# Designing a nanobody against a Lachnospiraceae acyl-CoA thioesterase

The target was an acyl-CoA thioesterase from Lachnospiraceae.

Target sequence: MTKEEIKARVESNGFAKHIGIEILEADQGHAAGRIVLAPIHGNPIGSIHGGCIFTLVDTIAGTAFVSTGKSCTTLSSNIDFLNAAIKSKVLTARAEPVRIGNHIAVFDVRVTDERNVLIARASVTFYVLNSK

Starting nanobody, numbered sequentially along the chain: DVQLVESGGGLVQPGGSLRLSCAYSGSISNIHIVDWYRQAPGKERELVAGIIRRSGGKADSTNYADSVKGRFTISRDSAKNTVYLQMNSLKPEDTAVYYCNAKKEEDFRRIDYWGQGTQVTVSS

Predicted complex (target, then binder):
Amino acid sequence: MTKEEIKARVESNGFAKHIGIEILEADQGHAAGRIVLAPIHGNPIGSIHGGCIFTLVDTIAGTAFVSTGKSCTTLSSNIDFLNAAIKSKVLTARAEPVRIGNHIAVFDVRVTDERNVLIARASVTFYVLNSK
Amino acid sequence: DVQLVESGGGLVQPGGSLRLSCAYSGSISNIHIVDWYRQAPGKERELVAGIIRRSGGKADSTNYADSVKGRFTISRDSAKNTVYLQMNSLKPEDTAVYYCNAKKEEDFRRIDYWGQGTQVTVSS
């Protein structure tokens, strides 16, 4: 898929669009995307909702996988929230393939803020589906 | 490559105003974040204000250090590839070299570019 087609796929996802996920790059099993943080992303104590960070992770890992020309569904994910994003302005997720097999694919995702503080790290596992 | 040139610094009395400019040129596509930092003698460089361009025609997102909120305003003129810092109600504590920083996303990496700085002196 082209970068434009990949961006359109994310724009058609109502939840990703609502959160404000922006795709920065996507090619050959790699992807980068970001959220410019706003009050809607925060929890009552001023840090960023873990679910918001997870949505970014899941979306960028899926984007990385579809950039290989295959389709997928999420099987499982594990995420570690390593630092609070209390004064962060932008969260950037970068996904890299660990293994792309015929049936299972695994991606590592790192989330950093604008100062390169590591906010979260995740592993996302996909079932490989038939290509369309 | 990206080049940043700051201008607009100078000497001003307490309560005065200055407008700093950061003009950027070169490979400027994918520059989404521009920040102003300052460094007083013997101190670490600190963030003063930032401006983030958002996709889809959304208004820019701005942020400020607590010490300058209500006195400083950051803005962007995309036609001139310039970010401004309007500094009002200046205090002696604002005396510093002010630096422009631009962040570019390229090849799955963040690249930071820095200007050479412009001196602001507030004294009576």
């Amino acid at each position: 898929m082209t970068k434009e087609e990949i961006k359109a796929r994310v724009e058609s996802n109502g939840f990703a669009k609502h959160i404000g996920i922006e795709i920065l790059e996507a090619d050959q099993g790699h992807a980068a995307g970001r959220i410019v943080l706003a009050p809607i992303h925060g929890n009552p104590i001023g840090s960023i909702h873990g679910g918001c960070i997870f949505t970014l992770v899941d979306t960028i890992a899926g984007t990385a996988f579809v950039s290989t020309g295959k389709s997928c569904t999420t099987l499982s994910s594990n995420i570690d929230f390593l630092n609070a994003a209390i004064k962060s302005k932008v969260l950037t997720a970068r996904a890299e393939p660990v293994r792309i097999g015929n049936h299972i694919a695994v991606f590592d995702v790192r989330v950093t803020d604008e100062r390169n503080v590591l906010i979260a790290r995740a592993s996302v596992t996909f079932y490989v589906l038939n290509s369309k | 490559d990206v080049q940043l040139v700051e201008s607009g610094g100078g000497l001003v009395q307490p309560g005065g105003s200055l407008r700093l400019s950061c003009a950027y040129s070169g490979s400027i596509s994918n520059i989404h974040i521009v920040d102003w930092y300052r460094q007083a003698p013997g101190k670490e460089r600190e963030l003063v204000a930032g401006i983030i361009r958002r996709s889809g025609g959304k208004a820019d997102s701005t942020n400020y250090a607590d010490s300058v909120k209500g006195r400083f305003t950051i803005s962007r003129d995309s036609a001139k590839n310039t970010v401004y810092l309007q500094m009002n109600s200046l205090k002696p504590e604002d005396t510093a070299v002010y630096y422009c920083n631009a962040k570019k996303e390229e090849d799955f990496r963040r690249i930071d570019y820095w200007g050479q700085g412009t001196q602001v002196t507030v004294s009576s």

Every structure and binding effect described here was predicted by computation, not measured.

## The three binding loops

The first variant carried Ile52→Thr in the nanobody's CDR2 loop, and it was predicted to diminish binding. Ile52 had rested against the target's Val36 and Val90, whereas with threonine no reliable binding arrangement emerged. Threonine is branched like isoleucine but smaller and polar, so it probably made a poor partner for these hydrophobic side chains.

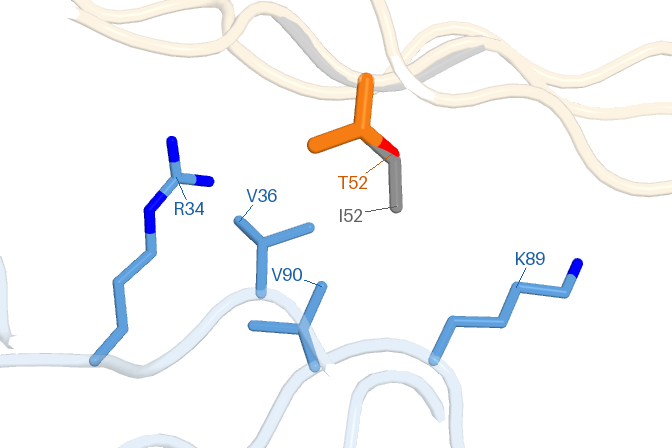
Ile52→Thr overlaid on the earlier design's pose near Val36 and Val90, with the old side chain in gray, the new one in orange and target residues in blue. Here and below, any dashes link polar atoms that lie close in one sampled model; the text goes by what most predictions agree on, which may be fewer bonds.

With Ile33→Asp in CDR1, the modelled interaction stayed about the same. Isoleucine had only grazed the target's Arg34 and Val90, while aspartate formed a salt bridge with Arg34. In CDR3, Glu105 also gained contact with the target's Glu25 and Ala32. However, the binder lost hydrogen bonds to the target's Lys89, Arg94 and Asn116, which may have cancelled those gains. The starting sequence remained the best design so far.

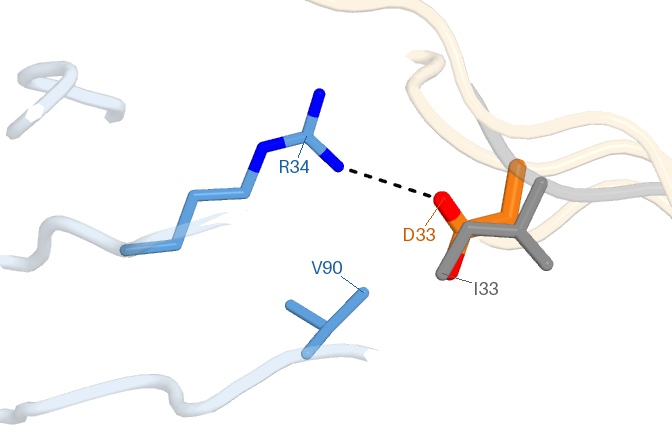
Ile33→Asp beside the target's Arg34 and Val90.

Together, Glu106→Asp and Arg110→Ser in CDR3 weakened the modelled interaction. Glu106 had merely brushed the target's Glu25, but Arg110 had lain against the target's Glu114, hydrogen-bonding to its backbone and to Asn116. The variant could not be placed with confidence. Serine lacks arginine's reach, although the effects of the paired replacements could not be separated.

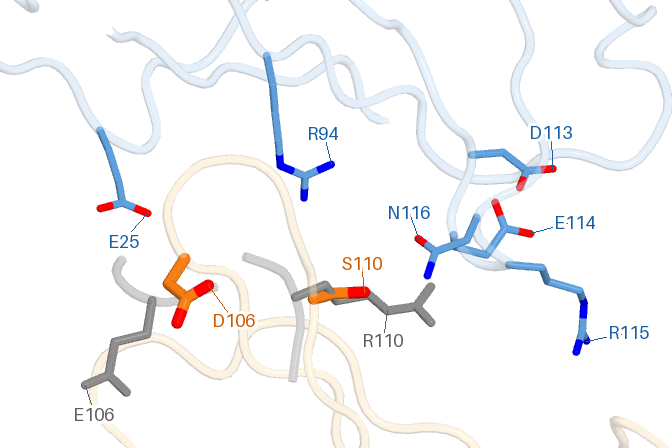
Glu106→Asp and Arg110→Ser overlaid on the earlier pose, with the target's Glu25, Glu114 and Asn116.

His32→Gln, in CDR1, left predicted binding essentially unchanged. Histidine had leaned on the target's Arg34, and glutamine kept that contact while adding a hydrogen bond to it. An amide is a natural acceptor for arginine, but a surface hydrogen bond competes with water and may bring little net gain. The replacement was not kept.

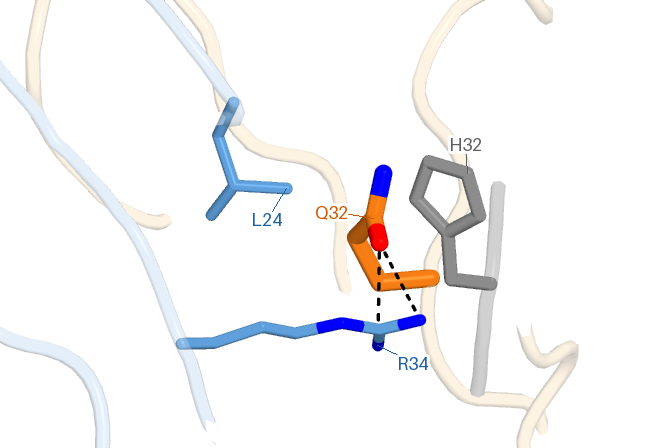
His32→Gln with the target's Leu24 and Arg34.

## CDR3 beside the target's Glu25 and Glu114

Glu106→Ser was predicted to boost binding. Where the glutamate had hardly met the target's Glu25, the serine hydrogen-bonded to it through its backbone. Removing a negative charge near an acidic target residue may have let the loop settle more comfortably. This variant became the best design so far, and Ser106 was carried forward.

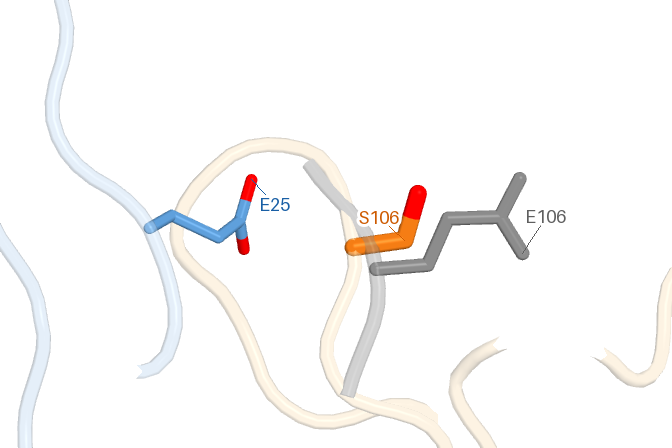
Glu106→Ser next to the target's Glu25.

The modelled interaction became much weaker with Phe108→Met and Arg109→Tyr. Phe108 had been nestled against the target's Glu25, Ala26, Asp27, His30 and Ala31, with its backbone hydrogen-bonded to Glu25 and Arg94. Arg109 had only skimmed Glu25 and Arg94. No dependable pose was found for the variant. Exchanging a flat ring for a flexible methionine was a plausible cause, but the tyrosine could also have contributed.

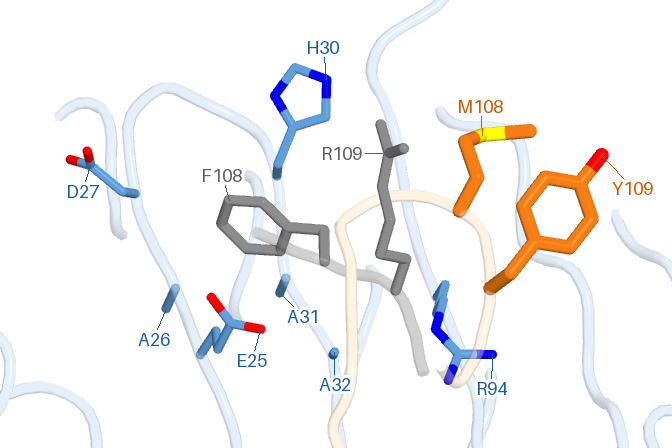
Phe108→Met and Arg109→Tyr overlaid on the earlier pose, near the target's Glu25, Ala26, His30, Ala31 and Arg94.

Arg110→Gln was predicted to diminish binding sharply. In the best design so far, Arg110 lay along the target's Glu114 and hydrogen-bonded to Asn116 and to the backbones of Asp113 and Glu114. With glutamine, the nanobody's position became uncertain. Glutamine is shorter and offers fewer hydrogen-bond donors, but without a trustworthy structure the cause stayed unresolved.

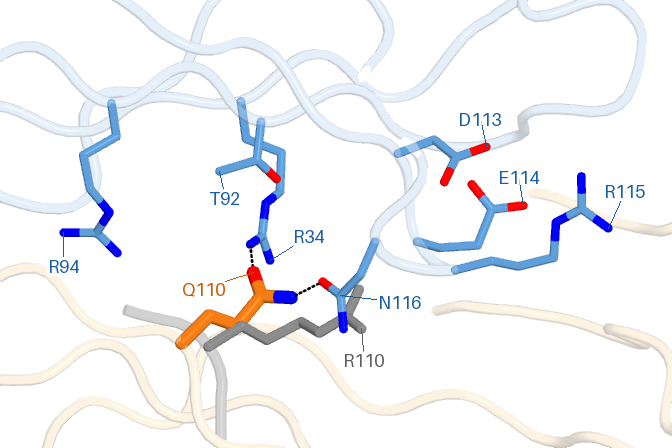
Arg110→Gln near the target's Asp113, Glu114 and Asn116.

Combining Phe108→Leu with Arg110→Lys also made the modelled interaction far weaker. Both original residues had engaged the target, Phe108 around Glu25 and His30 and Arg110 around Glu114, and the variant had no convincing arrangement. Leucine preserves hydrophobicity and lysine preserves positive charge, yet these similarities were not enough. Either replacement, or both, could have been responsible.

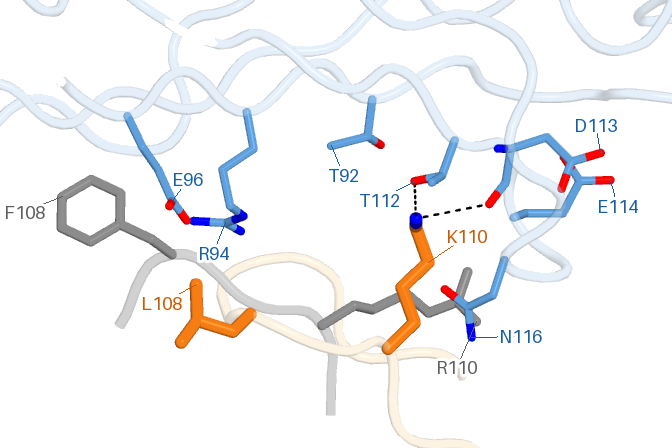
Phe108→Leu and Arg110→Lys with the target's Arg94, Glu96, Glu114 and Asn116.

## The CDR2 backbone and the CDR3 side chains

For Arg53→Pro in CDR2, the prediction was a large boost in binding. Arginine had reached the target's Arg34 through a backbone hydrogen bond, and proline retained that bond. Elsewhere, the binder's His32 gained its own backbone bond to Arg34, and Glu105 came to rest on the target's Glu25 and Ala32, while Arg110 lost its bond to the target's Asp113.

Proline restricts backbone motion, so it may have held CDR2 in a suitable shape. It also removed a positive charge from the neighbourhood of the target's Arg34. Pro53 joined Ser106 in the best design so far.

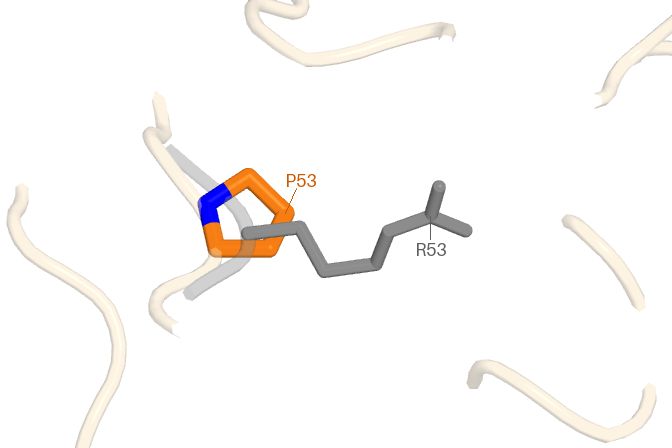
Arg53→Pro, with no target residue close enough to be drawn.

On its own, Phe108→Leu was predicted to diminish binding greatly. Leucine kept the backbone hydrogen bond to the target's Glu25 and still touched His30 and Ala31. It gave up the packing against Glu25, Ala26 and Asp27, however, and met the target's Arg94 and Glu96 instead. This suggested that the site favored the broad face of an aromatic ring over a branched hydrophobic group.

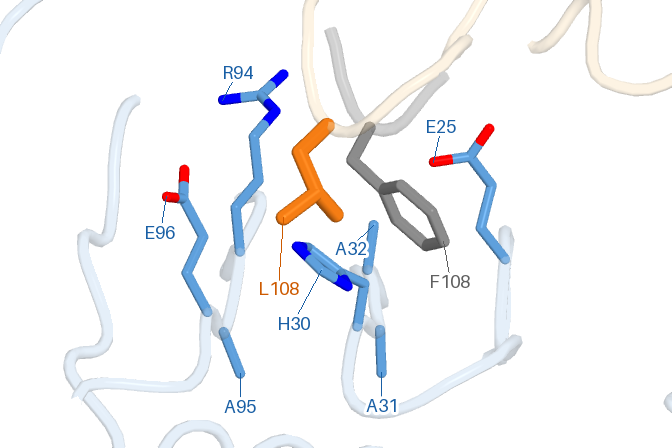
Phe108→Leu among the target's Glu25, His30, Ala31, Arg94 and Glu96.

Reversing a charge with Arg110→Glu made little difference to the modelled interaction, and the replacement was set aside. Arginine's hydrogen bond to the backbone of the target's Glu114 disappeared, leaving glutamate in only faint contact with the target's Arg94 and Glu114. The contacts did not explain why glutamate was tolerated when glutamine had not been, though the two were tried in different designs. A positive charge here was evidently not essential in this one.

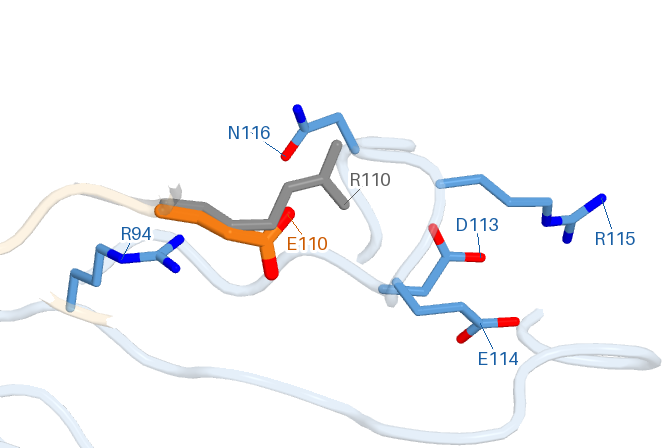
Arg110→Glu near the target's Arg94, Glu114 and Asn116.

## CDR2 around the target's Val36 and Glu22

Arg54→Gly weakened the modelled interaction severely. Arg54 had lain against the target's Val36, a contact to which arginine's long hydrocarbon stem is suited. With glycine, no clear binding position emerged. Removing the side chain may have both uncovered the valine and made the loop too flexible.

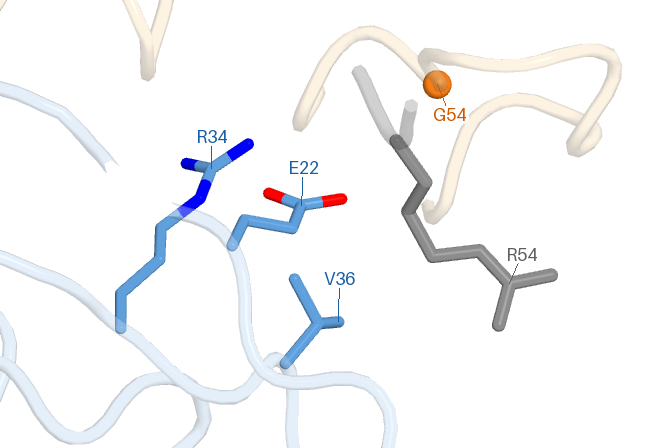
Arg54→Gly with the target's Glu22, Arg34 and Val36.

A steep drop in predicted binding followed Ile52→Leu. Isoleucine's fit against the target's Val36 and Val90 gave way to an uncertain pose. Leucine has the same size and similar hydrophobicity, but branches one carbon farther from the backbone. Taken with the threonine variant, this suggested that the position depended on shape as well as on a nonpolar surface.

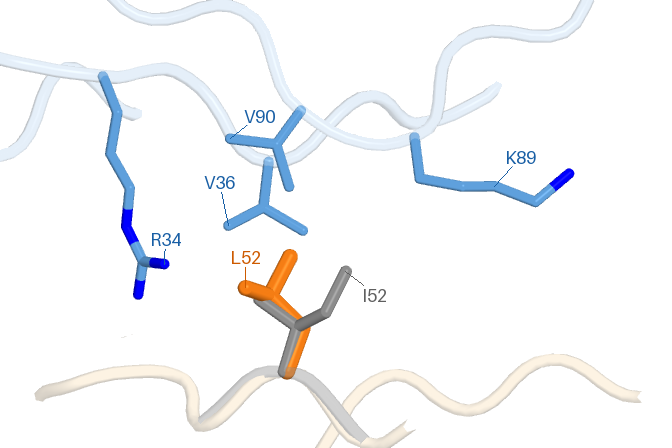
Ile52→Leu overlaid on the earlier pose beside the target's Val36 and Val90.

The pair Ile52→Phe and Ser55→His was likewise predicted to diminish binding heavily. Ile52 had covered the target's two valines, while Ser55 had sat against the target's Glu22, hydrogen-bonding through both backbone and side chain. The variant could not be positioned reliably. Either of the bulky new rings might have crowded the interface, so the result did not show what position 55 alone would tolerate.

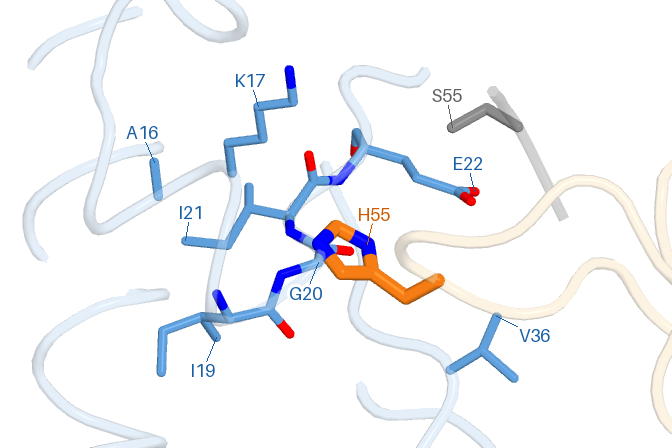
Ser55→His overlaid on the earlier pose near the target's Lys17, Gly20, Glu22 and Val36.

## CDR3 and CDR1 along the target's strands

With Asp107→Glu in CDR3, the modelled interaction grew much weaker. Both residues made a backbone hydrogen bond to the target's Glu25, and the binder's Arg110 even gained contact with the target's Asn116, so the contacts did not account for the loss. The longer side chain may have placed its negative charge less favorably relative to Glu25, or disturbed the shape of the loop.

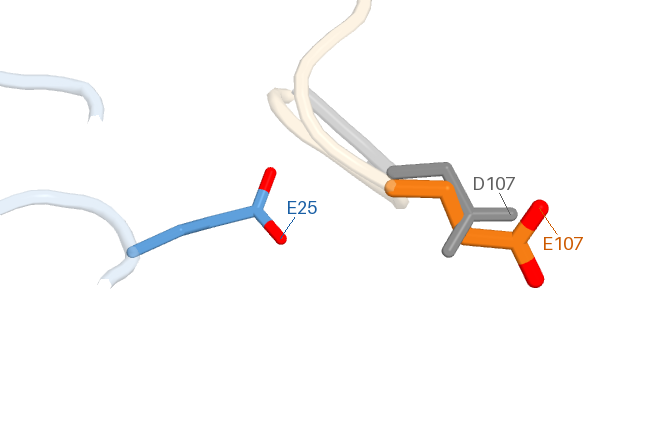
Asp107→Glu beside the target's Glu25.

His32→Gln combined with Asp107→Asn was predicted to boost binding. Gln32 kept histidine's packing and backbone bond with the target's Arg34, added a side-chain hydrogen bond to it, and reached the target's Leu24. Asn107 preserved the backbone bond to the target's Glu25, although the binder's Glu105 no longer rested on that residue.

Asparagine is about the size of aspartate but uncharged, which should suit an acidic neighbour. Still, it was never tried alone, and Gln32 alone had been neutral in an earlier design, so the credit belonged to the pair. Both entered the best design so far.

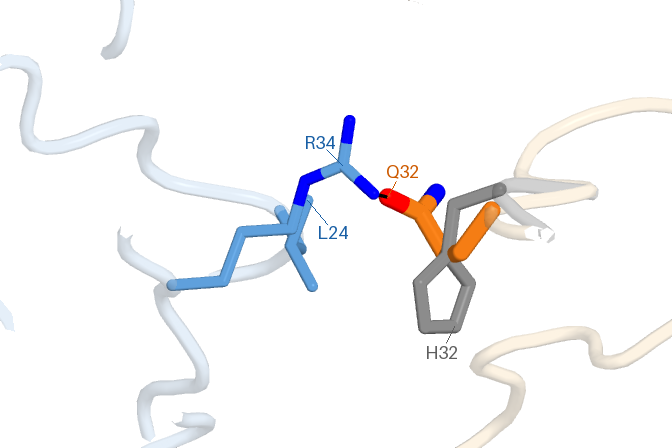
His32→Gln with the target's Leu24 and Arg34.

Arg110→Val made the modelled interaction markedly weaker. Arginine had hydrogen-bonded to the target's Asn116 and the backbone of Glu114, whereas valine had no lasting contact with the target. The binder's Glu105 also lost touch with the target's Ala32, and Phe108 with Ala26. A short, branched side chain may have altered how CDR3 sat, since losing arginine's contacts had cost little in the glutamate variant.

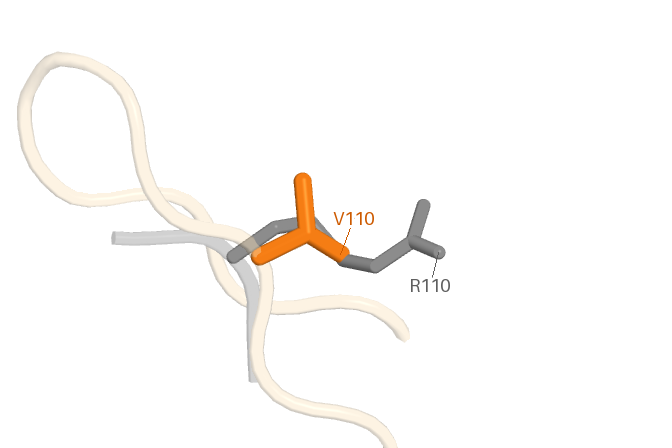
Arg110→Val, with the earlier binder overlaid on the new pose and no target residue close enough to be drawn.

## The interface as a whole

The best design overall carried His32→Gln, Arg53→Pro, Glu106→Ser and Asp107→Asn. Its interface was modelled with confidence, and it was predicted to bind far more strongly than the starting nanobody.

Final sequence: DVQLVESGGGLVQPGGSLRLSCAYSGSISNIQIVDWYRQAPGKERELVAGIIPRSGGKADSTNYADSVKGRFTISRDSAKNTVYLQMNSLKPEDTAVYYCNAKKESNFRRIDYWGQGTQVTVSS

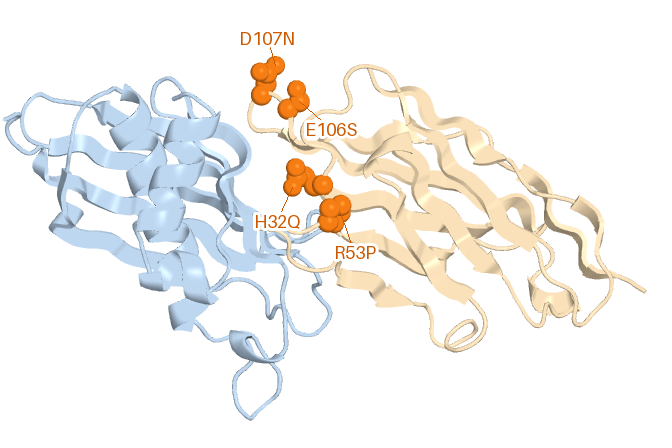
The final complex, with the target in pale blue, the binder in pale orange and side chains that differ from the start as orange spheres.

In CDR2, the predictions favored isoleucine at binder position 52 against the target's Val36 and Val90, arginine over glycine at 54 beside Val36, and proline at 53, where the backbone bonded to Arg34. Ser55 supplied hydrogen bonds to the target's Glu22, though it was never varied alone. In CDR1, Gln32 offered the target's Arg34 a neutral polar partner, but helped only in the design that also carried Asn107.

In CDR3, the predictions favored an aromatic Phe108 over the target's Glu25, Ala26, His30 and Ala31, accompanied by small, uncharged polar residues at 106 and, as part of that pair, 107. Glu105, which was never replaced, formed a salt bridge with the target's Arg94. Arg110 reached the target's Glu114 and Asn116, and glutamate was its only tolerated substitute among those tried.

The replacements to avoid, according to the predictions, were threonine or leucine at 52, glycine at 54, glutamate at 107, leucine at 108, and glutamine or valine at 110. Overall, the modelled target favored a binder that kept its closely fitted hydrophobic contacts and backbone hydrogen bonds while carrying less negative charge near Glu25.